Biochemist: The target is a DUF3168 domain-containing protein from Hyphomicrobiales.

Target sequence: MRACSKSRPAKPYLVERHARKGGPIMTSAAAELQRAIHATLTGAEDVVRLLGGPHVHDMAPERARYPYVTIGRTSVYDWSTSDDAGTEHLVTLHAWSQARGKAECQAVLEAAGKALEGFSPDLEGHRVVGFFREFAEVNYDPEMQLQHGLMRFRALVEEQAETV

Starting nanobody: QVKLQESGGGLVQPGGSLRLSCASSVPGLPMEDVGWYRQAPGKQRELVAGIIERRTIVYADSVKGRFTISRDDAKNTVFLQMNSLTTEDTAVYYCNAVFNIDGVYLAYWGQGTQVTVSS

Every structure and binding outcome here is a prediction, and nothing is measured.

Numbering sequentially along each chain, what do E53R and V104Q do in the nanobody?

Structural biologist: Predicted affinity decreases sharply, so the starting design remains the incumbent. There, Glu53 in CDR2 hydrogen-bonds to target His94, while Val104 in CDR3 has no stable contact. The variant cannot be placed reliably on the target. Reversing the charge near target Arg73 is a plausible cause, but the mutations are not separated.

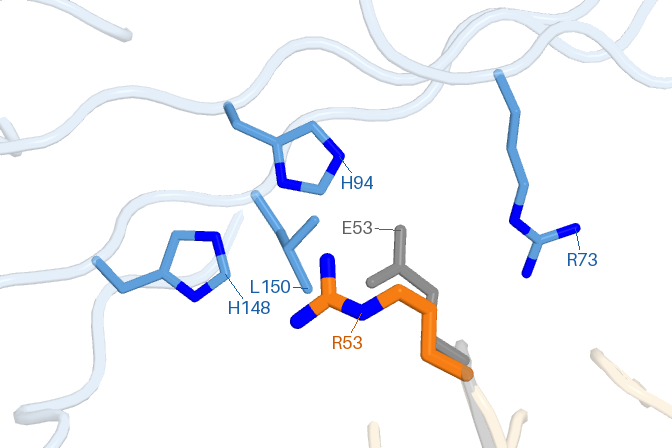
E53R overlaid on the earlier pose near target Arg73 and His94, with the old side chain gray, the new one orange and target residues blue. These views use one predicted model apiece and draw its polar contacts as dashes; only those that persist from model to model count as bonds in the text.

Biochemist: What about A107M in CDR3?

Structural biologist: It is superior by the score and becomes the incumbent. Ala107 makes a backbone hydrogen bond with target Val76 and rests against Tyr77. Methionine keeps these and adds packing against target Val76, Glu88, His89 and Leu90. Its long, flexible side chain probably covers strand surface that alanine cannot reach.

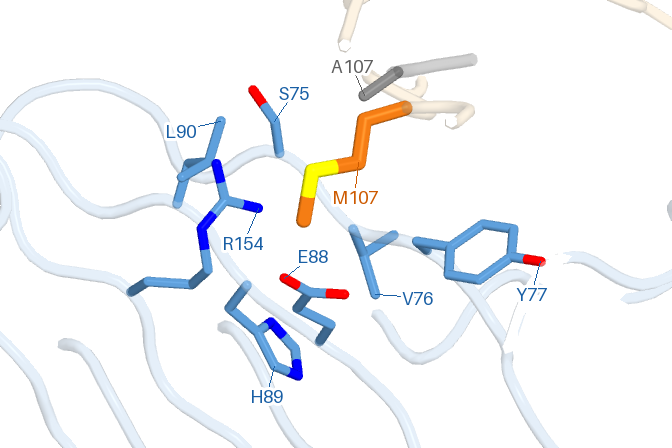
A107M beside target Val76, Tyr77, Glu88, His89 and Leu90.

Biochemist: And Y59S in CDR2?

Structural biologist: Predicted affinity is essentially unchanged, and the incumbent keeps Tyr59. The pose shifts, but either residue only grazes target Glu137, so the ring appears to contribute little to the interface.

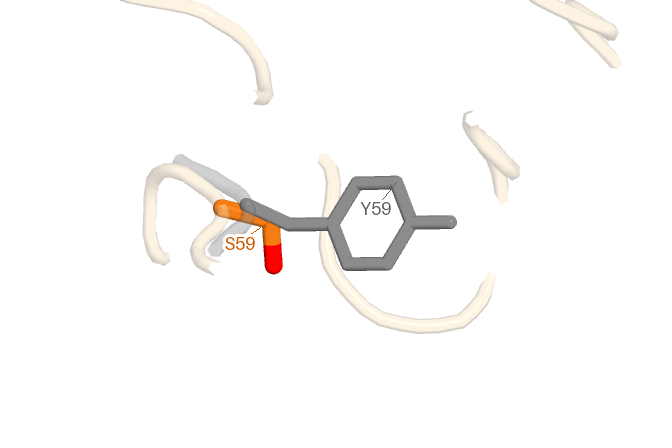
Y59S, with no target residue close enough to be drawn.

Biochemist: How do Y105Q and M107Y fare together?

Structural biologist: The pair is inferior by the score and is dropped. Locally, little seems lost: both positions keep their backbone bonds to target Val76, Gln105 adds a hydrogen bond to target Ser75, and Tyr107 adds one to target Glu88. But the binder moves. Although its Gly103 gains a backbone bond to target Arg73, its Asp33 loses a salt bridge there, and its Tyr37 and Asn96 lose hydrogen bonds to target Arg154. Those distant losses may outweigh the gains.

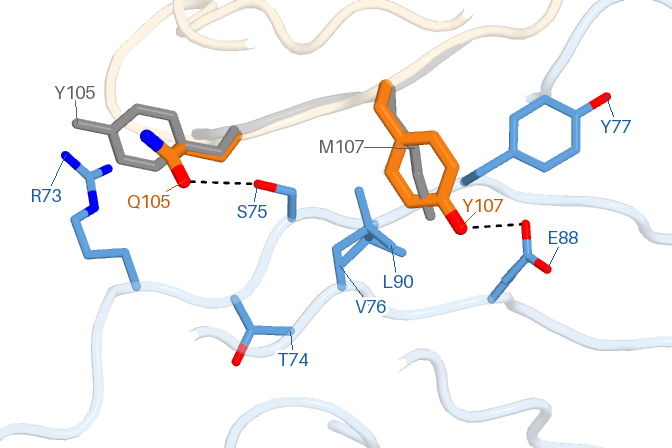
M107Y and Y105Q near target Arg73, Ser75, Val76 and Glu88, with the old binder overlaid on the new pose.

Biochemist: What happens with T56F and L106I?

Structural biologist: Predicted affinity increases, and both carry forward. In CDR2, Thr56 packs only against target Leu150, whereas phenylalanine also reaches His94 and His148, whose rings suit an aromatic neighbour. Position 106 makes only glancing contact before and after. As the pose adjusts, binder Arg55 gains a salt bridge to target Glu143, and binder Asn96 loses its bond to target Arg154. Phe56 looks the likelier contributor, though it is not isolated.

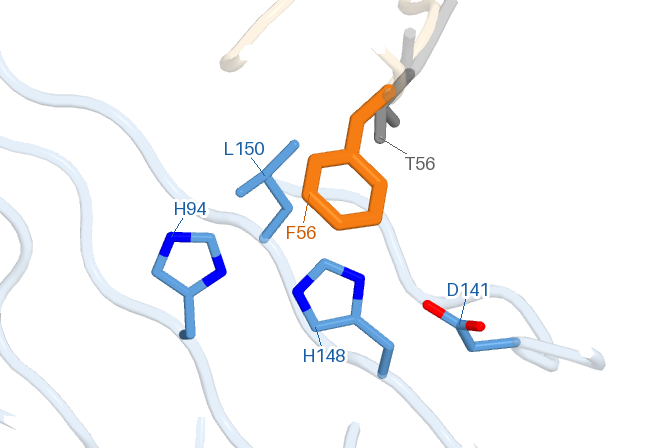
T56F beside target His94, His148 and Leu150.

Biochemist: What comes of E53D with F56N?

Structural biologist: This variant is inferior by the score, so the incumbent stands. The shorter Asp53 retains the salt bridge that Glu53 now makes with target Arg73, but loses the hydrogen bond to His94. Asn56 still meets target Leu150 but gives up His94 and His148. Both mutations withdraw from the histidine patch, and either could be responsible.

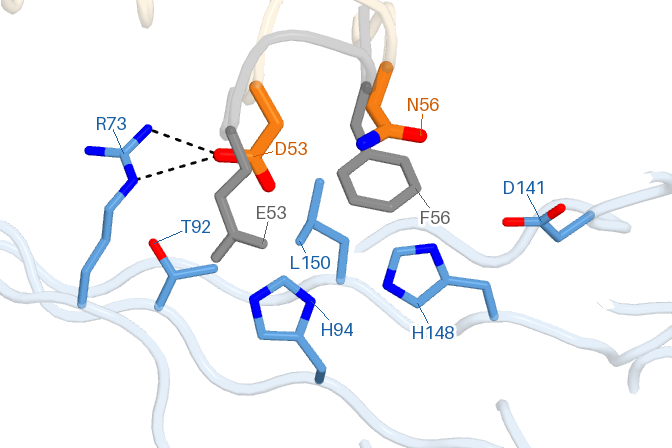
F56N and E53D near target Arg73, His94, His148 and Leu150.

Biochemist: And I52V with F56E?

Structural biologist: Predicted affinity decreases greatly, and neither is kept. In the incumbent, Ile52 lies against target Phe135, Leu150 and Arg152, beside the patch that binder Phe56 covers. The variant has no trustworthy pose, so its contacts are unknown. I suspect that trimming one hydrophobic side chain and replacing the other with a charge suits this surface poorly, especially with target Asp141 nearby.

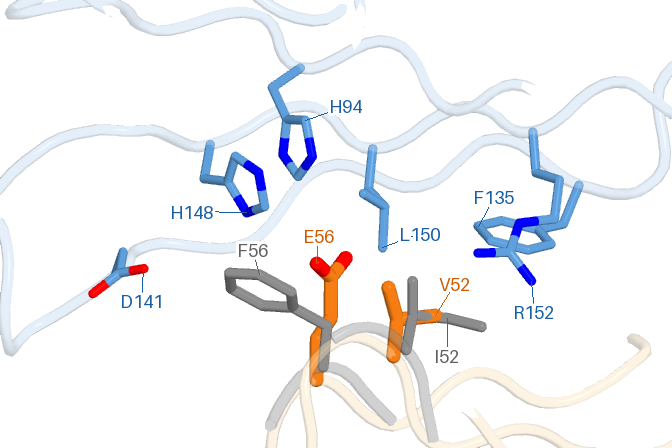
F56E and I52V overlaid on the earlier pose near target His94, Phe135, Asp141 and Leu150.

Biochemist: In CDR3, what do V98A and V104E do?

Structural biologist: They increase predicted affinity, giving a new incumbent. Val104 only brushes target Thr27, while glutamate can accept a hydrogen bond from it. Ala98 largely gives up valine's packing against target Ser75, and binder Met107 now packs there, perhaps because it has more room. Meanwhile, binder Glu53 trades its salt bridge with target Arg73 for packing. Either mutation could supply the benefit.

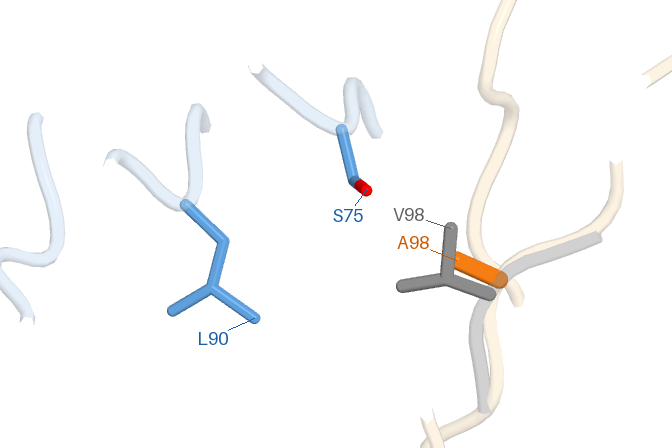
V98A near target Ser75 and Leu90.

Biochemist: What if F56T and A98V restore the starting residues at those positions?

Structural biologist: The result is far inferior by the score, so Phe56 and Ala98 stay. Thr56 loses target His94 and His148 and only skims Glu137 and Leu150, while Val98 packs against target Ser75 again. The shifted binder also loses salt bridges from its Glu32 to target Arg73 and its Arg55 to target Glu143. This fits a preference for a ring at 56 and a small residue at 98, without apportioning the effect.

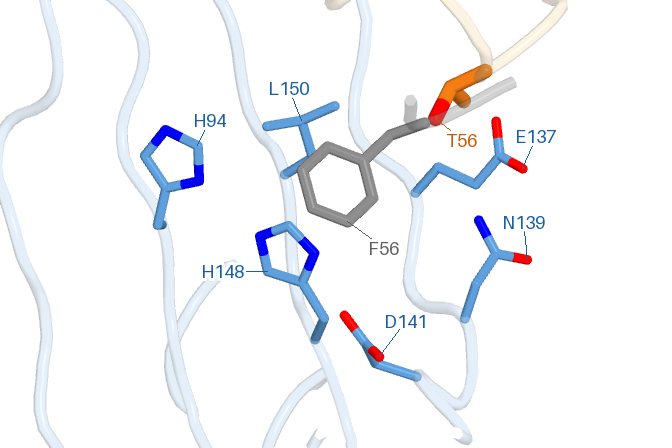
F56T near target His94, Glu137, His148 and Leu150.

Biochemist: How about I52G and E53Y?

Structural biologist: There is a large decrease in predicted affinity, and the incumbent holds. Glycine has no side chain to replace isoleucine's packing against target Phe135, Leu150 and Arg152. Tyr53 lies against target His94, Trp96 and His148 but lacks glutamate's hydrogen bond. Binder Arg55 also loses its bridge to target Asp141, and binder Phe56 leaves target His94. The new aromatic contacts apparently cannot make up for all this.

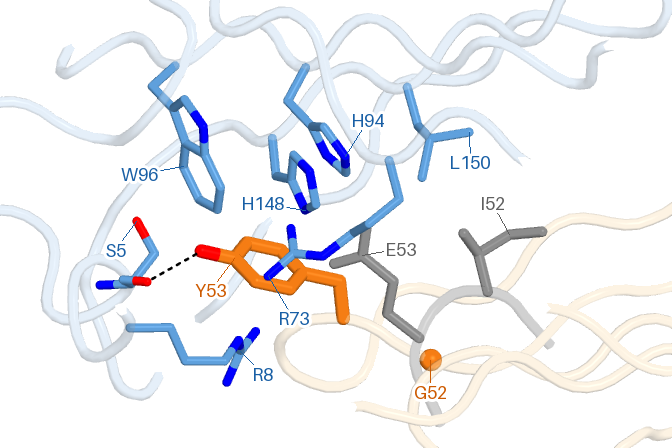
E53Y and I52G near target Arg73, His94, Trp96, His148 and Leu150.

Biochemist: What is the effect of R55S with V58L?

Structural biologist: Predicted affinity decreases, and the pair is set aside. Arg55 forms salt bridges with target Asp141 and Glu143, whereas the short, neutral serine makes no lasting contact. Leu58 keeps valine's contact with target Phe135 but not Glu137, and binder Phe56 slides from target His94 toward Glu137 and Asn139. The lost charge pairing is my main suspect, although the mutations come together.

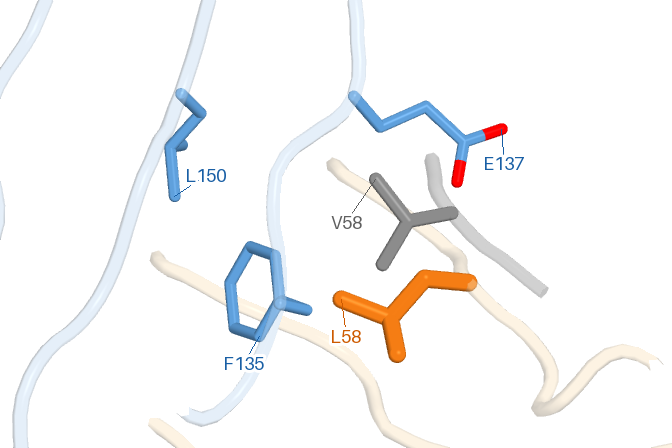
V58L near target Phe135, Glu137 and Leu150.

Biochemist: And E32D with I106Y?

Structural biologist: The variant is about level by the score, so the incumbent remains. In CDR1, shortening Glu32 to aspartate removes its salt bridge with target Arg73. Tyr106 does more than the lightly touching isoleucine, packing against target Gly22 and Met26 and hydrogen-bonding to the Gly22 backbone. Gain and loss may cancel, or neither may matter much.

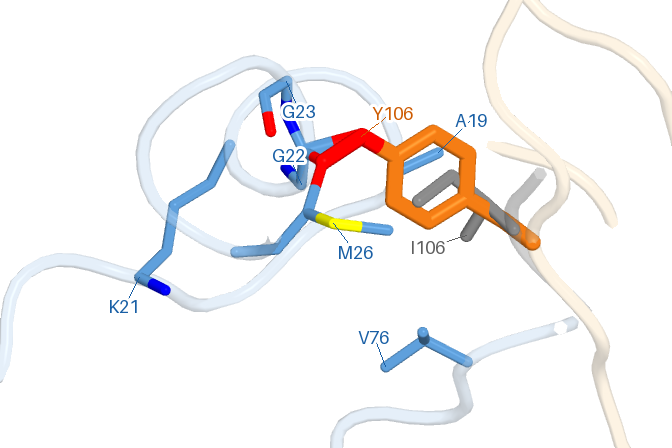
I106Y near target Gly22, Met26 and Val76.

Biochemist: Where do Y59P and A98L lead?

Structural biologist: To a decrease in predicted affinity, so neither is adopted. Leu98 packs against target Ser75, which alanine hardly reaches, but the pose shifts and binder Trp109 loses its hydrogen bond to target Glu88. Extra bulk at 98 may displace its neighbours. Position 59 has little contact either way, though proline could distort the binder's backbone.

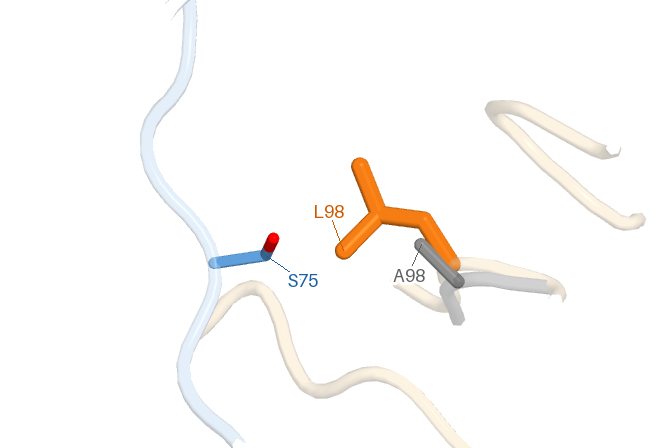
A98L beside target Ser75.

Biochemist: What does M107L do alone?

Structural biologist: Predicted affinity stays about the same, and Met107 is retained. Leucine preserves the backbone bond to target Val76 and the packing against Ser75, Val76, Tyr77 and Leu90, but misses Glu88 and His89. That suggests those farther contacts are dispensable if a sizeable hydrophobic side chain covers the rest.

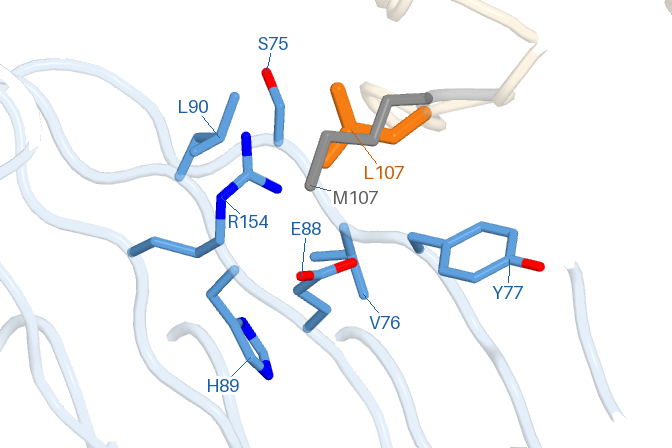
M107L near target Ser75, Val76, Tyr77, Glu88, His89 and Leu90.

Biochemist: How does E32G with V58L compare?

Structural biologist: It is superior by the score and becomes the incumbent. Gly32 gives up the salt bridge to target Arg73, while Leu58 keeps target Phe135 and exchanges Glu137 for Leu150, a better hydrophobic match. In the shifted pose, binder Phe56 reaches target Trp96, and binder Lys64 pairs with target Glu137, though binder Asp61 brings a like charge close. Binder Arg45 escapes a likely repulsion from target Arg154 but loses its bridge to Glu88, and binder Tyr37 loses its bond to target Arg154. Neither mutation can claim the gain alone, but Leu58's presence here points toward R55S as the earlier liability.

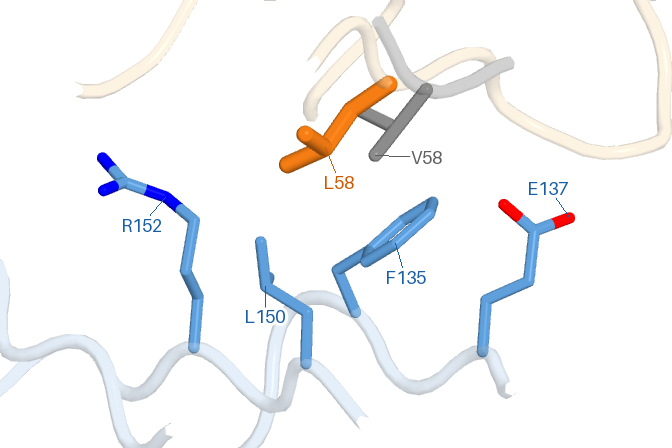
V58L near target Phe135, Glu137, Leu150 and Arg152.

Biochemist: Which design is best overall?

Structural biologist: This incumbent, which carries E32G, T56F, V58L, V98A, V104E, L106I and A107M. It is far superior to the start by the score, and its interface is confidently predicted.

Final nanobody: QVKLQESGGGLVQPGGSLRLSCASSVPGLPMGDVGWYRQAPGKQRELVAGIIERRFILYADSVKGRFTISRDDAKNTVFLQMNSLTTEDTAVYYCNAAFNIDGEYIMYWGQGTQVTVSS

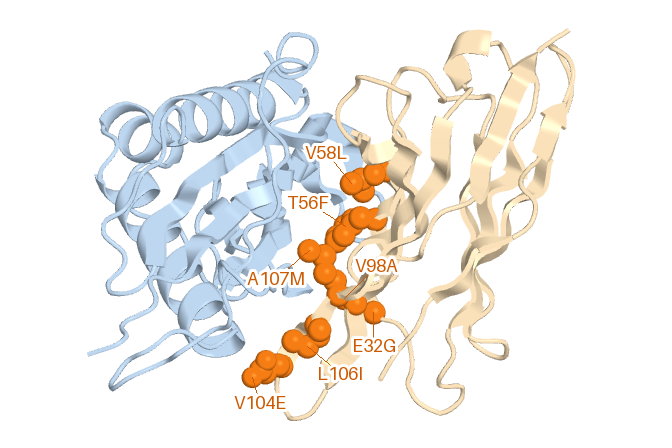
The final complex, with the target pale blue, the binder pale orange and side chains that differ from the start as orange spheres.

Biochemist: So what does this target want from a binder?

Structural biologist: The predictions favor hydrophobic packing on its strands, bordered by polar partners. In CDR3, that means methionine or leucine at 107 over target Tyr77 and Leu90, with binder positions 105 and 107 bonding to the backbone of target Val76. In CDR2, they favor Phe56 against target His94, Trp96, His148 and Leu150, flanked by the binder's aliphatic Ile52 and Leu58. The framework helps too, with Tyr37, Leu47 and Trp109 meeting target Glu134, Phe135 and Tyr77, respectively.

Around these patches, the favored designs have Glu53 reaching target His94, Arg55 facing target Asp141 and Glu143, Glu104 bonding to target Thr27, and a small residue at 98. Binder position 59 tolerates serine, and a salt bridge from position 32 appears dispensable.

The predictions argue against shrinking Ile52, replacing Glu53 or Arg55, putting a small polar or acidic residue at 56, adding bulk at 98, or combining Gln105 with Tyr107. Most of these preferences rest on paired mutations, so the hydrophobic side chain at 107 has the most direct support.